Client: A phenylalanine in a loop of my target, a cytochrome c from Verrucomicrobiota, stands out at the site I want a nanobody to recognize.

The target is: MKMQLTILSAALLLASPAAFGDAAAIYAKSCASCHGKDGTGNTKMGKKSGARDYTTAEGQKWSDAEGVKAILEGVKDGDKQKMKGYTGKITEAEAKELVAYIRTFKK

The starting nanobody is: QVQLQESGGGLVQAGGSLRLSCAASGNTSSIVATGWYRQAPGKEREFVAGIILGTTFYADSVKGRFTISRDNAKNTVYLQMNSLKPEDTAVYYCAALLRGEVEFYWGQGTQVTVSS

Predicted structure:
């Protein structure tokens, strides 16, 4: 019973109107499978897709605007989609918070 | 574990200002985000302002009136509240997120009362 209520509370975090405080949960649910819980991209899926290592200066060489665009629209290399977009699943406000959260991985 | 202690609340006239402080202790080096929430009687707790690495976030209802800032040397986050309105009356809570965690640690709250 309490565990089920906790799951429902996690859904409330995803629905938070201000979109603050949700970035860690969004990252864990949607990003960590490729980028790793530690932000290194050192995962099976991350290695295949060329996921950035957010712990390095090189992996952080992108503007906030580029990061928001990448989260919402995804990333392509020619006709190949390297990272799927999250339009309709992650709002622009949530993407901005997520970019700020991703910056915290840098060593 | 972190502990958060709010201060600076009180009674103020409409149009006035207050500065809230949130002092953090314990595992403060792992804090990746700090924010302020408030809860008025009979209402749900709502987001006010937050800060991640110097990037700030504000609820629409407080933009232009409230400013969040951080003093890393003191492990303290501030909320400067200007042009206060009776609608800002609430208990204000500090919240902190630690690296690797998805739930906030919360302070005890400080009462802000804005009289007309």

How do they meet?

Consultant: The structures and the effects on binding are all computed predictions, not measurements. Numbering runs sequentially along each chain, with no antibody scheme. Your phenylalanine, target F20, is surrounded by binder F47, I52, F57 and F104, while binder Y37 hydrogen bonds to its backbone. The nanobody's variable loops, the CDRs, also reach helical stretches of the target around A24 and from K96 to T104.

Client: What does R99K do in CDR3?

Consultant: The arginine only grazes target T104, yet predicted affinity is much lower with lysine. The new residue keeps both the charge and the faint contact, so the contacts do not explain the loss. The starting design remains the parent sequence, the best so far, on which each variant is built.

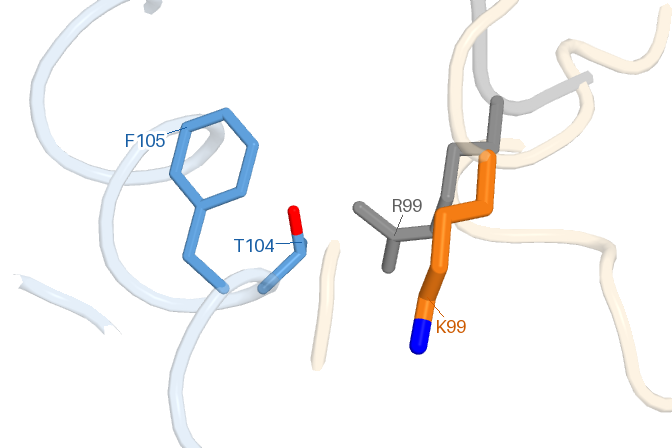
R99K near target T104 and F105, with the old side chain gray, the new one orange and target residues blue. These views use one predicted model apiece and draw its polar contacts as dashes; the text goes by what most predictions agree on, which may be fewer bonds.

Client: And G50A, in CDR2?

Consultant: G50 lightly touches target F20. This variant ranks far lower, and no reliable bound arrangement emerges for it. Glycine has no side chain, so it may leave room beside F20 that even a methyl group would crowd.

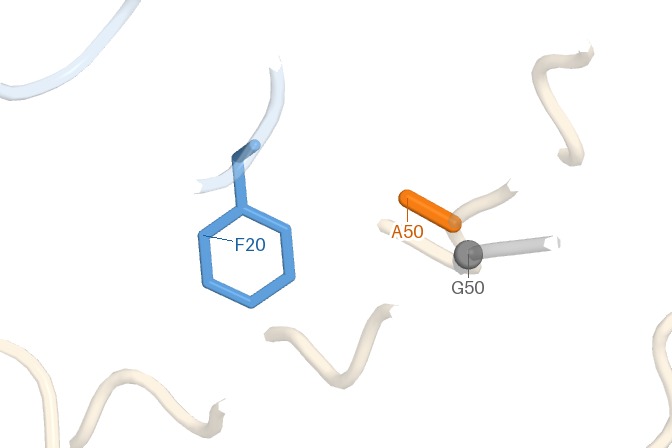
G50A beside target F20.

Client: What about T34S, in CDR1?

Consultant: T34 also makes marginal contact with target F20. The variant is predicted to bind more tightly, so T34S enters the parent sequence. Serine touches F20 just as lightly. It keeps the hydroxyl and drops a methyl group, which might ease local packing, though no new contact accounts for the gain.

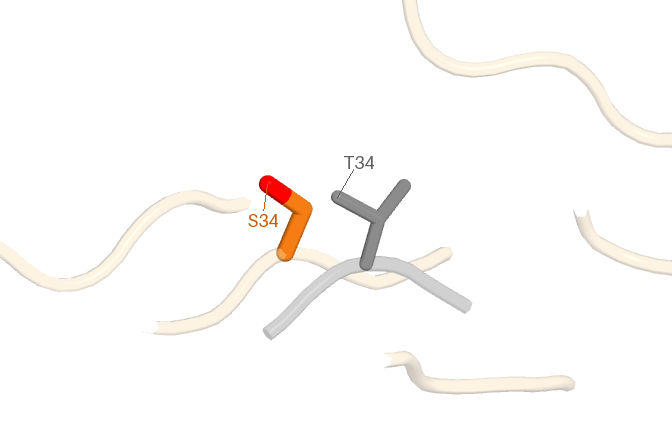
T34S, with no target residue near enough to draw.

Client: How does L97V fare?

Consultant: L97, in CDR3, rests against target A24 and Y101. With valine, the nanobody is expected to be a much weaker binder. The shorter side chain only brushes A24 and misses Y101. Binder F104 also loses target F20, although binder F47 gains target A19. Leucine's reach probably helps seat this loop.

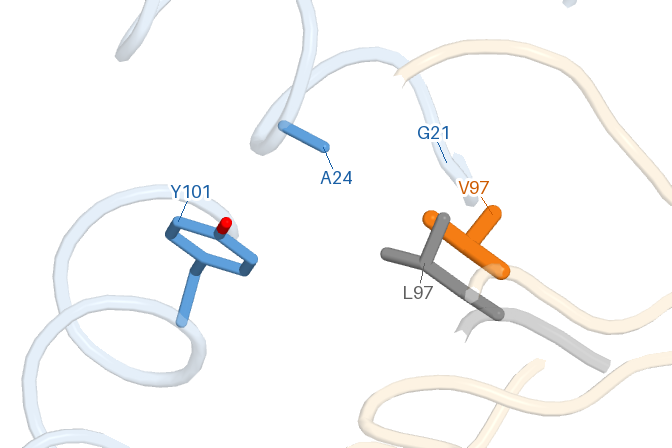
L97V with target G21, A24 and Y101.

Client: What happens with L53T in CDR2?

Consultant: L53 lies against target R103 and T104. Predicted affinity drops sharply. Threonine manages only glancing contacts with target A100 and T104, suggesting that a short, polar side chain cannot cover this part of the helix as leucine does.

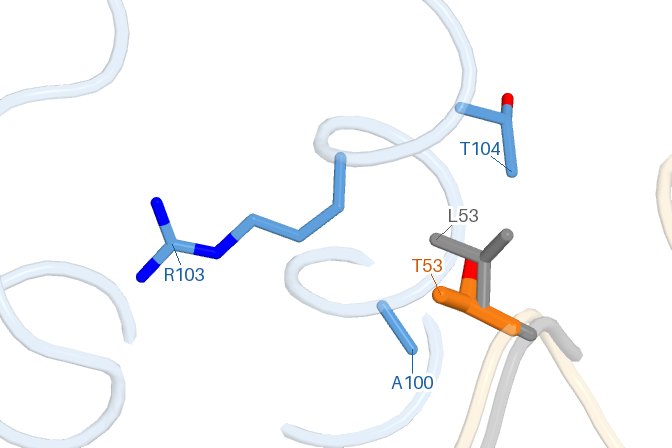
L53T with target A100, R103 and T104.

Client: And next door, G54T?

Consultant: G54 has no consistent contact with the target. The variant ranks higher, and the parent sequence now carries both T34S and G54T. Threonine makes no consistent contact either, so any benefit is presumably indirect, perhaps from restricting the flexibility of CDR2.

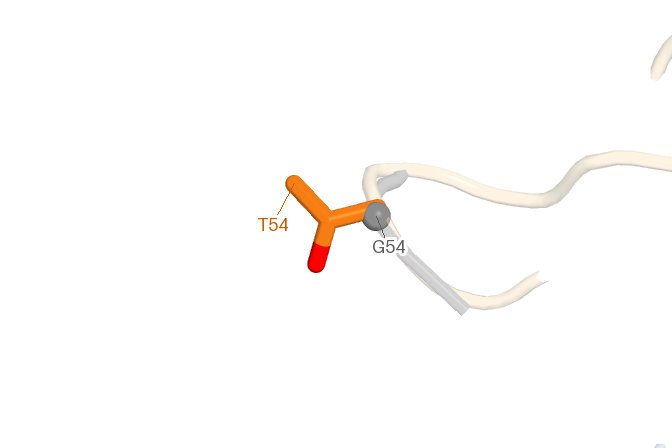
G54T, with no target residue within drawing range.

Client: Back at position 34, what does S34N do?

Consultant: S34 just grazes target F20. Predicted affinity is essentially unchanged, and serine stays. Asparagine makes the same faint contact. Unlike threonine, neither residue branches next to the backbone, which could be why both suit this position.

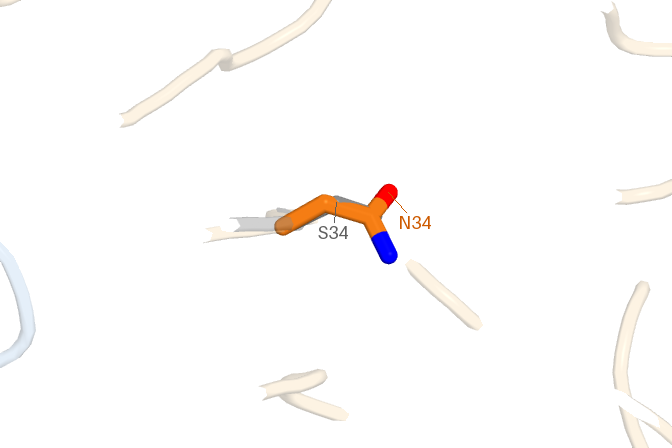
S34N, with no target residue close enough to show.

Client: What about G35P in CDR1?

Consultant: G35 is in slight contact with target F20. The proline variant is predicted to bind far more weakly, even though proline sits more fully against F20. Its ring constrains the backbone and removes an amide hydrogen, which may cost more than the added contact returns.

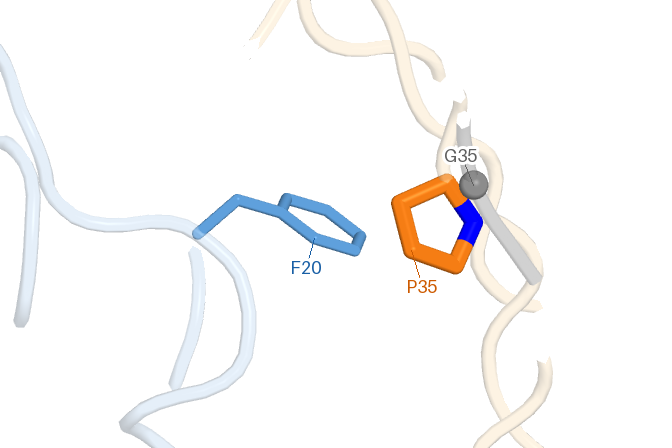
G35P beside target F20.

Client: How does I51T compare with the parent sequence?

Consultant: I51, in CDR2, scarcely reaches target F20. This variant ranks lower. Threonine keeps that marginal contact, so the interface offers no clear explanation. Isoleucine may support the nanobody's own hydrophobic packing.

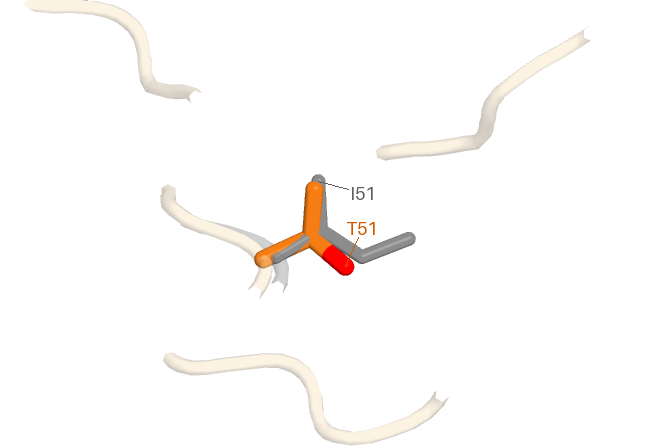
I51T, with no target residue near enough to appear.

Client: What does G50R do?

Consultant: It replaces the glycine that brushes target F20, and predicted affinity is lower. Arginine forms a salt bridge with target E97, but the nanobody shifts. Binder Y37 loses its hydrogen bond to the F20 backbone, and binder F47 and I52 come away from F20. The new charge pair apparently cannot make up for that disruption.

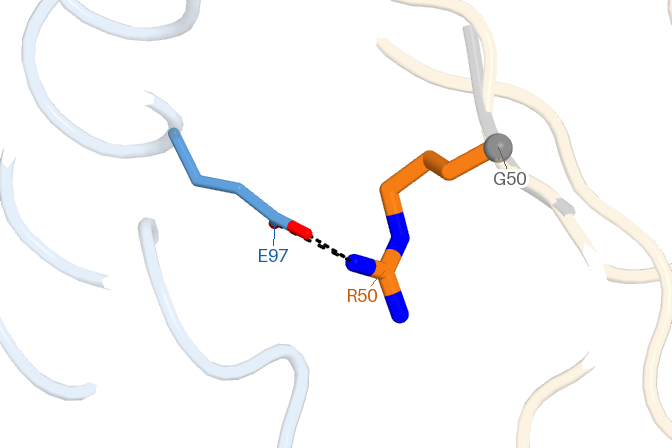
G50R and target E97, with the old binder overlaid on the new pose.

Client: And V102K, in CDR3?

Consultant: V102 sits against target A24 and A25. The variant is expected to be a weaker binder. Lysine only skims target G21 and A24, and binder I52 loses the contact it has with target Y101 in the parent sequence. A compact, nonpolar side chain probably matches these alanines better than a long, charged one.

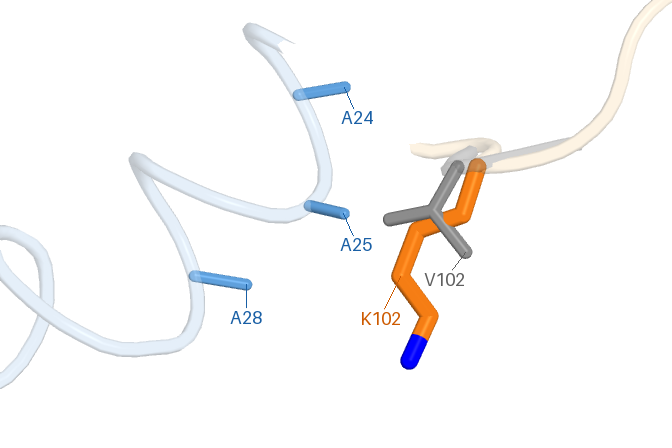
V102K with target A24, A25 and A28.

Client: What is the prediction for F57R?

Consultant: F57, in CDR2, spans target F20, K96, E97 and A100. Predicted affinity is far lower, and the variant cannot be placed on the target with confidence. The aromatic ring likely ties the target's loop and helix into one binding surface, a role arginine seems unable to fill despite the nearby glutamate.

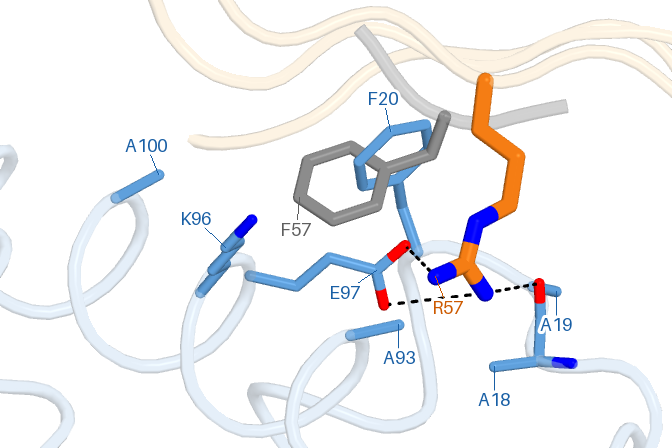
F57R among target residues including F20, K96, E97 and A100.

Client: How about E101L in CDR3?

Consultant: Binder E101 has only a glancing contact with target A24. The variant ranks about level with the parent sequence, which keeps its glutamate. Leucine touches A24 just as faintly, suggesting that this position is too peripheral for the swap to matter.

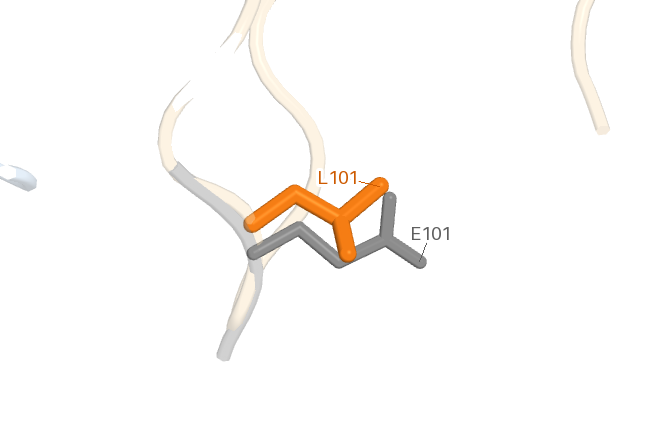
E101L, with no target residue close enough to draw.

Client: What happens with G50N?

Consultant: Again the mutation removes the glycine at the edge of target F20. The nanobody is predicted to bind much more weakly. Asparagine hydrogen bonds to target E97, and the binder moves. Its I52 trades target F20 and Y101 for E97, and its Y37 loses the hydrogen bond to F20. Alanine, arginine and asparagine all rank below glycine, with the largest doing least harm, so the trouble may be having any side chain here.

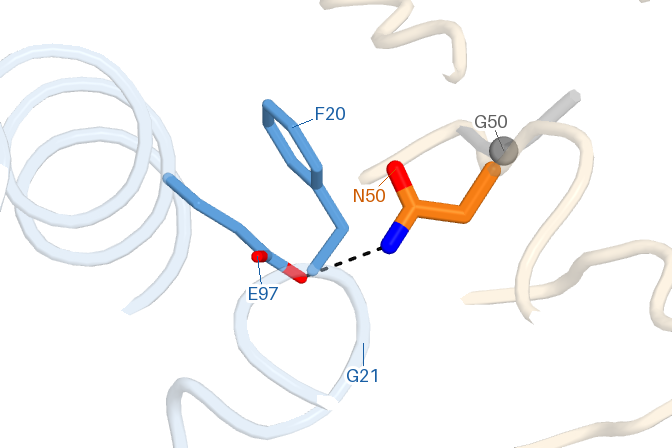
G50N with target F20, G21 and E97.

Client: And L97F?

Consultant: In the current parent sequence, L97 touches target A24 and Y101 only lightly. The variant ranks much lower and has no dependable pose from which to read contacts. Taken with the valine result, this suggests a space that suits leucine's shape, with valine too short and phenylalanine too bulky.

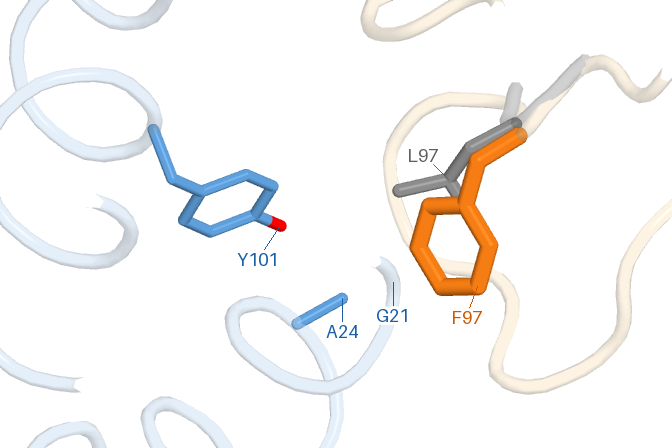
L97F overlaid on the earlier design's pose, with target G21, A24 and Y101.

Client: What does L53E do?

Consultant: It replaces the leucine resting on target R103 and T104. Predicted affinity is lower. Glutamate stays against T104 but forms no salt bridge with R103, and binder I52 loses target Y101. As with threonine, a polar side chain seems a poor substitute for leucine's nonpolar surface.

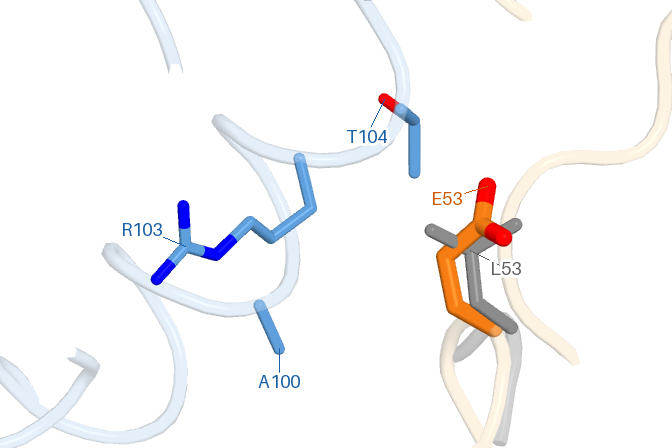
L53E with target A100, R103 and T104.

Client: How does V102W fare?

Consultant: The valine covers target A24 and A25. With tryptophan, the nanobody is expected to be a far weaker binder. The large ring finds no lasting target contact, although binder R99 gains a hydrogen bond to the backbone of target T104. Together with lysine, this suggests that compact size matters here and hydrophobicity alone is not enough.

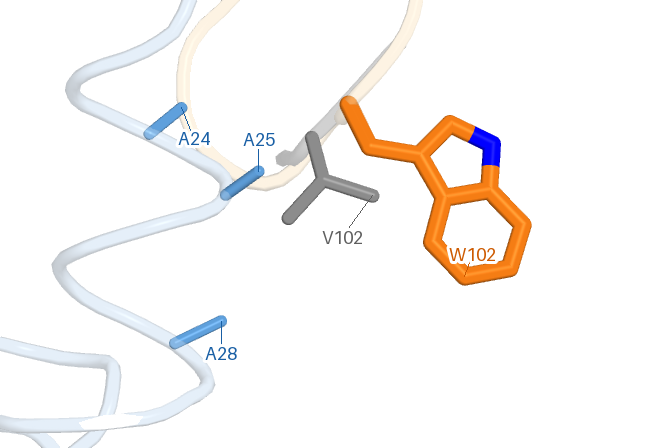
V102W with target A24, A25 and A28.

Client: Which design ranks highest overall?

Consultant: The one carrying T34S and G54T. Its predicted affinity is higher than that of the starting nanobody, and its interface is modelled with moderate confidence.

Its sequence is: QVQLQESGGGLVQAGGSLRLSCAASGNTSSIVASGWYRQAPGKEREFVAGIILTTTFYADSVKGRFTISRDNAKNTVYLQMNSLKPEDTAVYYCAALLRGEVEFYWGQGTQVTVSS

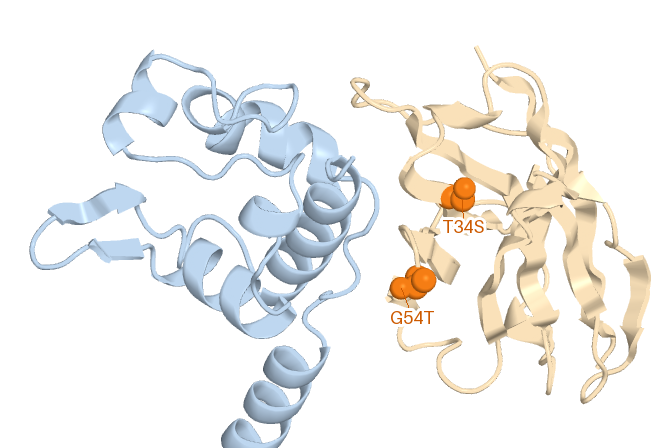
The whole final complex, with the target pale blue, the binder pale orange and the T34S and G54T side chains as orange spheres.

Client: So what does this target want from a binder?

Consultant: The predictions favor an aromatic and aliphatic enclosure for target F20, built from binder F47, I52, F57 and F104, with Y37 hydrogen bonding to the target backbone. Binder I52 and F57 also reach the helix around target A100, supported by binder V32 and T55. Around that core, the predictions favor nonpolar side chains of matching size: leucine at binder positions 53 and 97, and valine at 102 against the target's alanines.

They also favor keeping binder G35, G50, I51 and R99, although these hardly touch the target. The gains come from positions with little or no contact, through serine at 34, where asparagine does about as well, and threonine at 54. The predictions argue against polar or charged replacements at the nonpolar contacts, large rings at 97 and 102, proline at 35, and any new bond to target E97 that comes at the price of the enclosure around F20.